The target was a bacterial chemotaxis protein.

Target sequence: MDLHQAVEKHAEWKVKFRSAISKKETMDALTIAKDNCCELGKWLHGDAKSRYGSLPSYAECLLKHATFHAEAGKVAHAINAKNFDQAEAMLGGGTSYYQASSAVGVAIGHLRKEIGA

Starting minibinder sequence: QSDEELYDRVGDREEDVLLTMWGWFQEAEERGAVTAEDERRFVELLRRFRRVARNPNASPAARERAKRRLFDLVARRMRQ

Folding the sequences together gives this model.
């Protein structure tokens, strides 16, 4: 697993959401909400579970990553419901989306440090 | 704290650069200091740094330029 790619891919979500809002395009909210379809998620539920499953940083990363995808799914759902003002507000500061995005970044950092990657 | 002191604290490892810059950029986003164009530019610069950092044939100067461009965007938005 390339944890550096995980940072890049998760930083992209806000750009993707703003693009969908601007273009008024639908998104696959059900897939977005899943924590096992992205590269980091596949790794967390696969190899990482086997190799690092007892580490506190693994448990933290698993939880924060799932929480992020749940919040991302809510944004996608608002976009699909054509609630574009709501979707844009959900991407702002002080929101549960912001808190989840920040927390997953911290959790990736903690896991990387603990496993030596 | 000067920009140079802040730059020195980013570190040299790819993962330290990426995580630090993303964390700082998100803090600026939270304050409303970042436009949609800045978000697109951030992801572009982050990708460029990652590609250069992983290229064994890239010069140290090329890597430093990519890191500096990413930092300059982030630092400018942190000051807003």
């Amino acid at each position: 697993m390339d944890l550096h790619q995980a940072v890049e891919k998760h930083a992209e979500w806000k750009v993707k959401f703003r693009s969908a809002i601007s273009k008024k395009e639908t998104m696959d909210a059900l897939t977005i909400a899943k924590d096992n379809c992205c590269e980091l998620g596949k790794w967390l539920h696969g190899d990482a579970k086997s190799r690092y499953g007892s580490l506190p940083s693994y448990a933290e990363c698993l939880l924060k990553h799932a929480t992020f995808h749940a919040e991302a799914g809510k944004v996608a759902h608002a976009i699909n419901a054509k609630n574009f003002d709501q979707a844009e507000a959900m991407l702002g500061g002080g929101t549960s989306y912001y808190q989840a995005s920040s927390a997953v970044g911290v959790a990736i950092g903690h896991l990387r440090k603990e496993i030596g990657a | 704290q000067s920009d140079e002191e802040l730059y020195d604290r980013v570190g040299d490892r790819e993962e330290d650069v990426l995580l630090t810059m993303w964390g700082w950029f998100q803090e600026a986003e939270e304050r409303g200091a970042v436009t949609a164009e800045d978000e697109r530019r951030f992801v572009e610069l982050l990708r460029r740094f990652r590609r250069v950092a992983r290229n064994p044939n890239a010069s140290p100067a090329a890597r430093e330029r990519a890191k500096r461009r990413l930092f300059d965007l982030v630092a400018r938005r942190m000051r807003q």

All structures and mutational effects described here were computational predictions, not measurements.

R13E and L19A, placed together in the starting design, which served as the first template, shifted predicted binding very unfavorably. Binder L19 had rested against target V7, I108 and G109, while binder R13 lay near the like charge of target R112. The variant could not be placed reliably on the target. Lost hydrophobic packing may have outweighed any relief of repulsion, although neither mutation was tested alone.

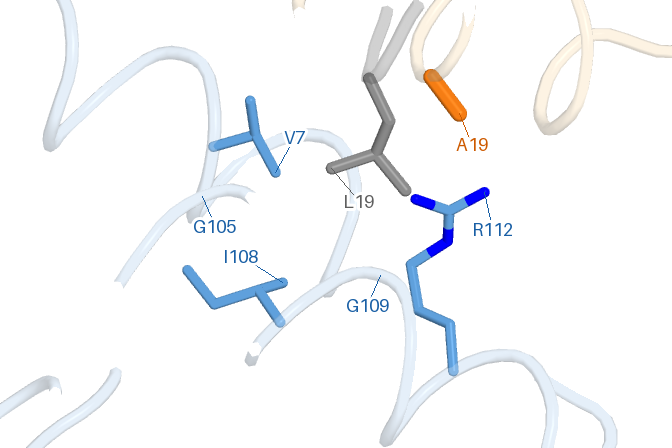
L19A beside target V7, G105, I108, G109 and R112, with the old side chain gray, the new one orange and target residues blue. Dashes in these pictures mark polar contacts in a single prediction; the description keeps to bonds found in a majority of the models.

The next variant carried E29D and was predicted to bind far more loosely than the template. E29, on binder helix 2, had formed a salt bridge with target K14, and no dependable binding mode emerged with aspartate. Since the charge was conserved, the reach of glutamate's extra methylene group probably mattered.

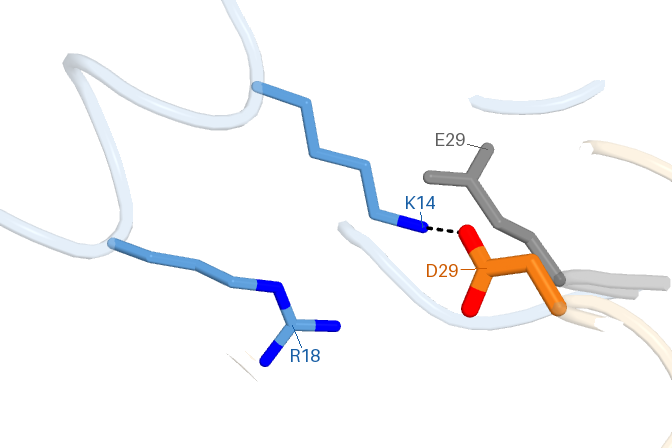
E29D with target K14 and R18.

Predicted affinity after A36P was improved. On binder helix 3, alanine had only grazed target R18, whereas proline packed against it, perhaps because its ring offered more nonpolar surface to the long arginine side chain. Binder L19 lost contact with target G109. This variant became the template.

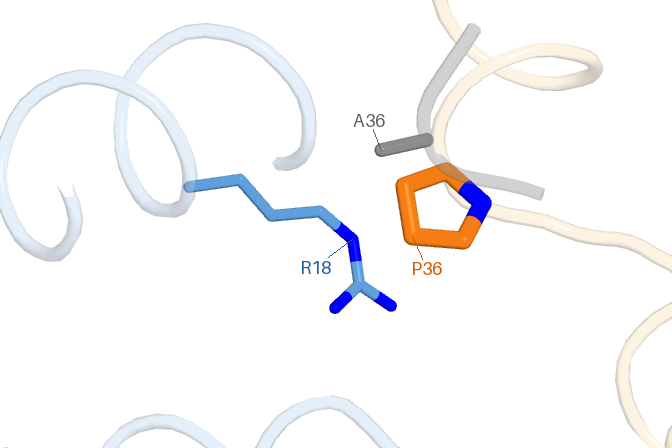
A36P beside target R18.

P36E, introduced into the new template, moved predicted binding sharply for the worse. It removed the ring that had lain against target R18, and the modelled complex became uncertain. A possible charge pair with that arginine was apparently no substitute for a compact, nonpolar residue such as proline or alanine.

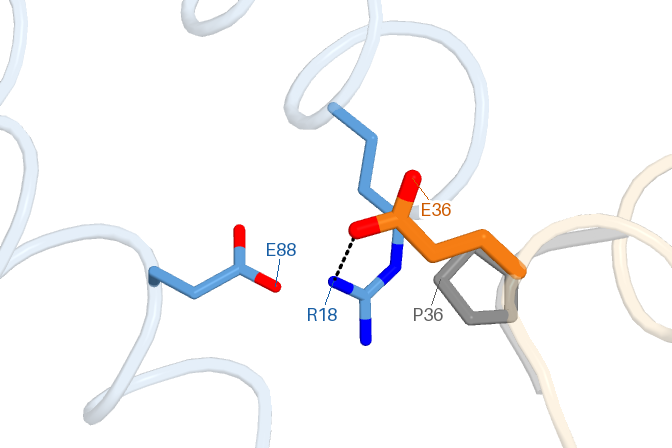
P36E with target R18 and E88.

E29N and V43Y were evaluated together and gave a far looser binder in the prediction, with no convincing placement. Asparagine lacked the charge for the salt bridge to target K14, and tyrosine may have been too bulky where valine, on binder helix 3, had met target A11 and E12. Either mutation could have been responsible.

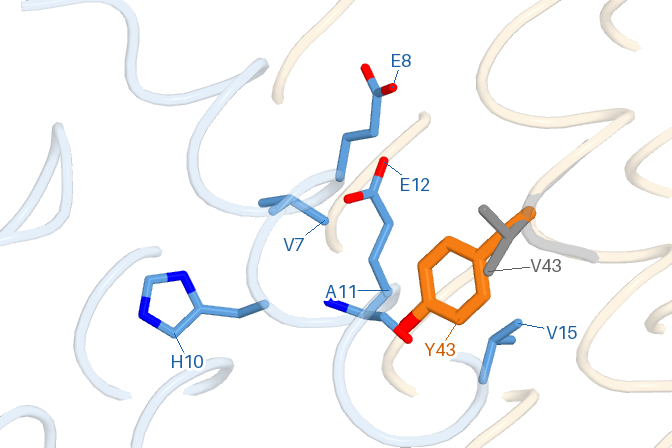
V43Y, laid onto the template's pose, among target V7, E8, H10, A11, E12 and V15.

Expected affinity after R40P was greatly reduced. Binder R40 had leaned on target V15, but the variant's contacts could not be assigned reliably. Proline lacks a backbone amide hydrogen, so it plausibly disrupted helix 3 here while being acceptable at position 36, a turn nearer the start of the helix.

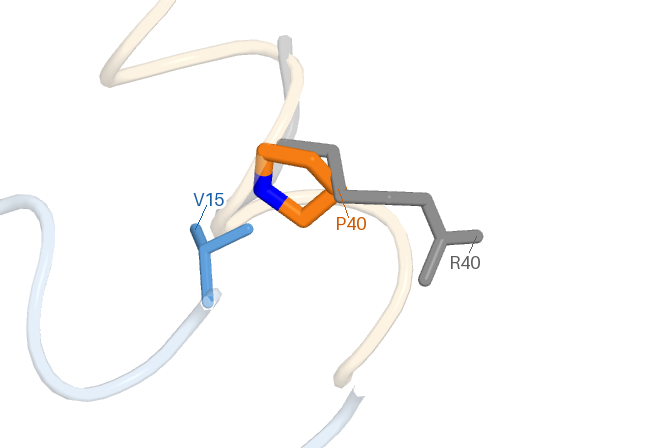
R40P beside target V15.

Placing R50Y in the template caused a large unfavorable shift in computed binding. From binder helix 3, R50 had formed salt bridges with target D2 and E8 and packed against target H4 and Q5. The variant found no well-defined position, consistent with a neutral ring being a poor replacement for a flexible cation at this acidic patch.

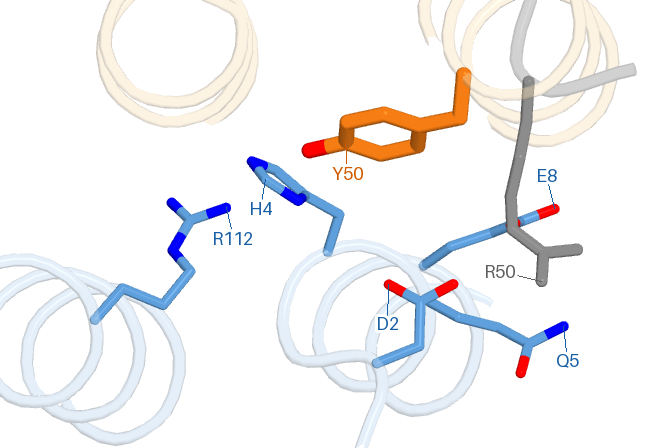
R50Y with target D2, H4, Q5, E8 and R112.

The V43T variant was modelled as a much weaker binder than the template, and its orientation on the target was uncertain. Threonine nearly matches valine in shape but exchanges a methyl group for a hydroxyl. The site against target A11 and E12 therefore seemed to require a nonpolar surface, perhaps because a hydroxyl would shed water there without finding a partner.

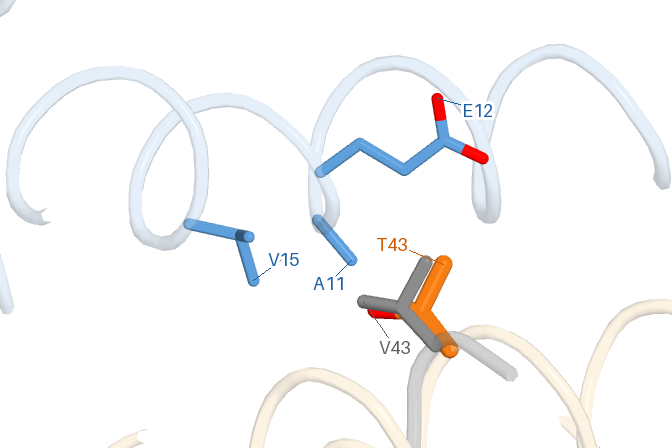
V43T with target A11, E12 and V15.

Computed affinity after W22F and Q26L fell steeply. On binder helix 2, W22 had spanned target V7, H10, A11, V104 and G105, while Q26 hydrogen-bonded to target S101 and the backbone of S102. No trustworthy complex was obtained. Phenylalanine offered less surface and the leucine side chain could make no hydrogen bonds, but their effects could not be separated.

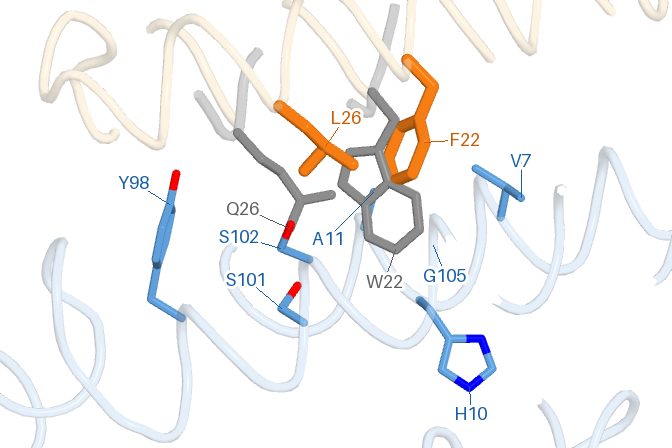
W22F and Q26L with target V7, H10, A11, Y98, S101, S102 and G105.

R40E, when placed in the template, shifted predicted binding unfavorably. Glutamate packed against target V15 as arginine had, while elsewhere binder R13 lost a hydrogen bond to the backbone of target A117. The local contacts did not explain the decline, though added negative charge may have been unwelcome on a helix facing target E8 and E12.

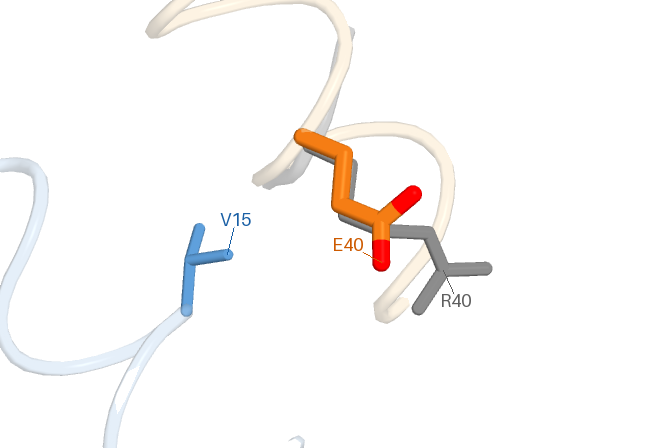
R40E beside target V15.

E15L was evaluated next, and the resulting binder was predicted to be far tighter than the template. Glutamate, on binder helix 2, had packed only against target R112 in the template. Leucine kept that contact and also reached target L3 and H4, suggesting that a hydrophobic side chain filled this site better. Binder E14 and L18 drew back from target H4 and V7, respectively. The mutation was carried forward.

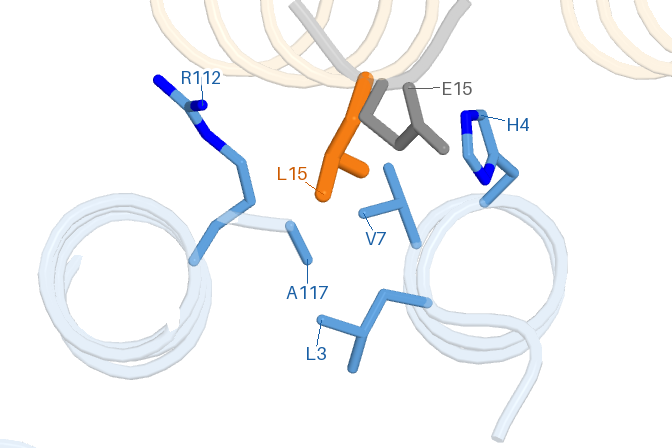
E15L among target L3, H4, V7, R112 and A117.

Modelled affinity after L46P was much lower. Binder L46 had only brushed target E8 and A11 in this template, yet the variant had no credible bound arrangement. Distortion of helix 3 by proline was a likely contributor, alongside the loss of the leucine side chain.

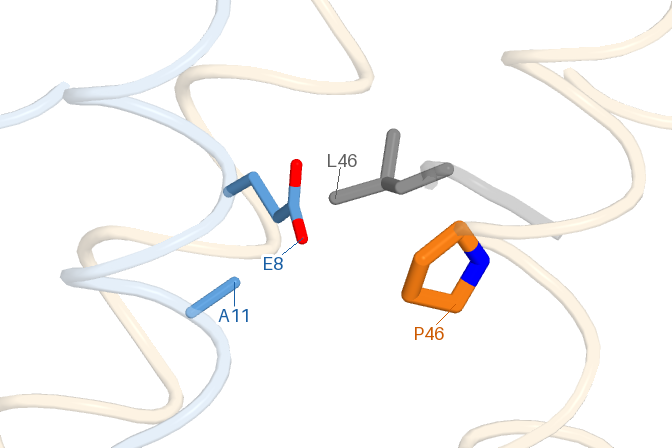
L46P, laid onto the template's pose, with target E8 and A11.

E30A left predicted binding about where it was. Alanine, on binder helix 2, retained contact with target Y98 but gave up glutamate's packing against target G93 and its hydrogen bond to the G94 backbone. The salt bridge from binder E39 to target K14 also disappeared. These interactions appeared to contribute little on balance, and the template was kept.

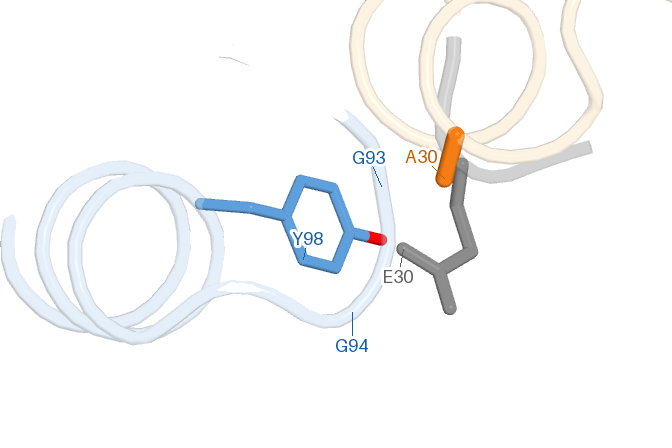
E30A with target G93, G94 and Y98.

The variant combining E14L and L18M on binder helix 2 was a tighter binder in the prediction. L14 packed against target H4, which glutamate had scarcely reached, and M18 touched both target H4 and V7, where leucine had met only H4. Binder W22 lost contact with target V104, and binder R50 its salt bridge to target D2. Fuller nonpolar coverage around the histidine may explain the gain, though neither mutation was isolated. Both entered the template.

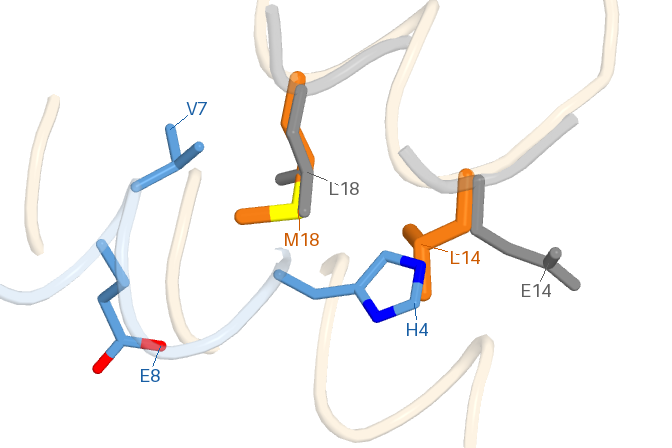
E14L and L18M with target H4, V7 and E8.

Predicted affinity after L46V was sharply reduced. Valine packed against target E8 just as leucine had, and binder R50 even regained its salt bridge to target D2, so the contacts did not account for the result. Valine, branched close to the backbone, favors helices less than leucine does, and a destabilized helix 3 would fit both this variant and L46P.

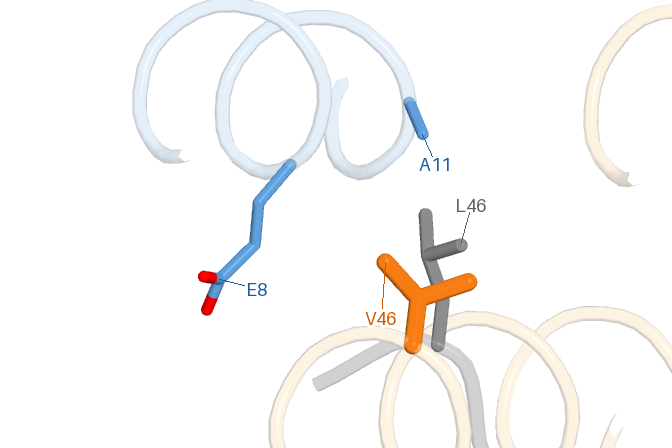
L46V with target E8 and A11.

E30A, tried again in the updated template, left computed binding essentially unmoved and was not adopted. Alanine again kept only the contact with target Y98. Binder R13 gained a hydrogen bond to the backbone of target A117, while binder L19 parted from target I108 and binder E39 lost its salt bridge to target K14. The repeat supported the view that this glutamate was dispensable.

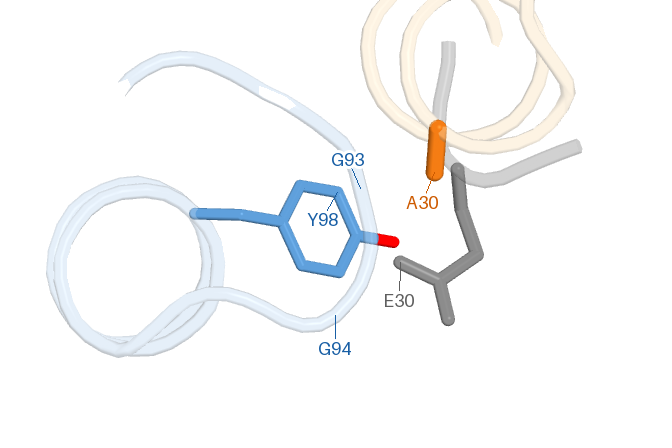
E30A in the updated template, with target G93, G94 and Y98.

With R63K, the binder was predicted to be about as tight as the template, which was retained. Neither residue made lasting contact with the target from binder helix 4, and the charge was preserved. Binder Q26 lost its hydrogen bond to the backbone of target S102 without evident cost.

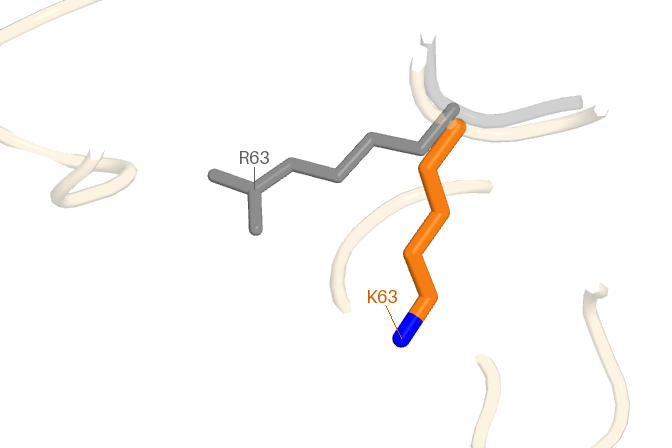
R63K, with no target residue near enough to be drawn.

Expected affinity after W24F was practically unchanged. Although on binder helix 2, neither aromatic residue engaged the target steadily, which probably explained the tolerance. Binder Q26 traded its hydrogen bond to the target S102 backbone for packing against target Y98 and S102. The mutation was not kept.

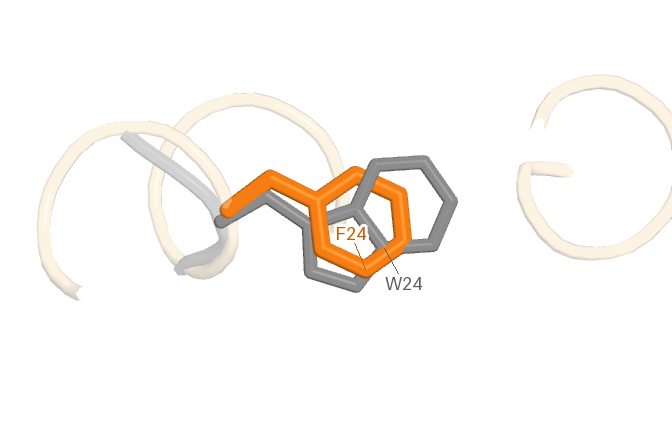
W24F, with no target residue near enough to be drawn.

D16L and E39A, placed together in the template, shifted predicted binding unfavorably. Binder D16 had paired with target R112, and binder E39 with target K14 and R18. Leucine made no consistent contact, and alanine merely skimmed target V15. New interactions, including salt bridges from binder D12 to target R112 and from binder R50 to target D2, apparently did not compensate. At least one of the two acidic residues thus seemed useful.

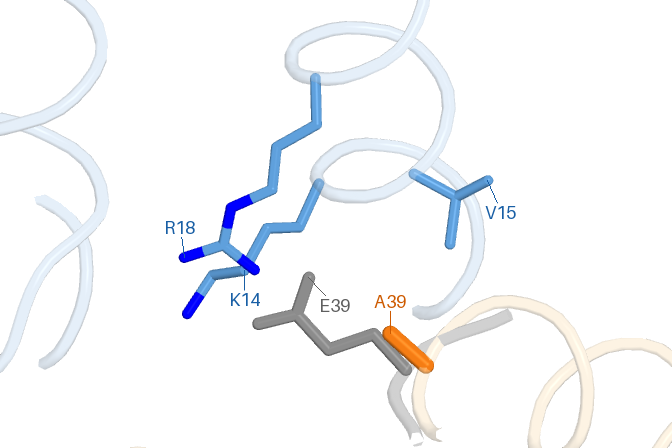
E39A with target K14, V15 and R18.

The best design overall carried E14L, E15L, L18M and A36P. It was predicted to bind far better than the starting design, and its interface was modelled with confidence.

Final sequence: QSDEELYDRVGDRLLDVMLTMWGWFQEAEERGAVTPEDERRFVELLRRFRRVARNPNASPAARERAKRRLFDLVARRMRQ

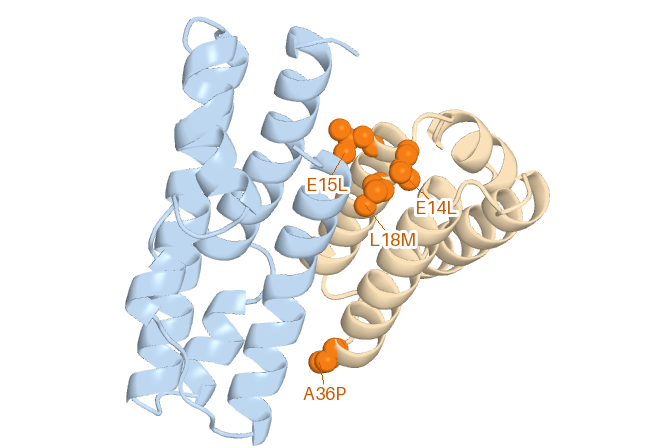
The final complex, with the target pale blue, the binder pale orange and side chains that differ from the start as orange spheres.

The predictions favored a binder that laid two helices on the target, with nonpolar packing bordered by complementary charges. On helix 2, leucine at position 15, against target L3, H4 and R112, gave the largest gain, and binder L14 and M18 jointly extended the coverage of target H4 and V7. Binder L19, W22 and Q26 were best retained, although each was changed only in a pair. On helix 3, the preferred residues were proline at 36, nonpolar valine at 43 and leucine at 46, with arginine at 40.

Among the charges, the clearest preferences were for a full-length glutamate at binder position 29, facing target K14, and arginine at 50, facing target E8. Acidic residues at binder positions 16 and 39 had joint support, while positions 24, 30 and 63 tolerated the substitutions tried. The predictions disfavored proline at 40 or 46, glutamate at 36 or 40, a hydroxyl at 43, valine at 46, and shortening or neutralizing the side chains of these salt bridges.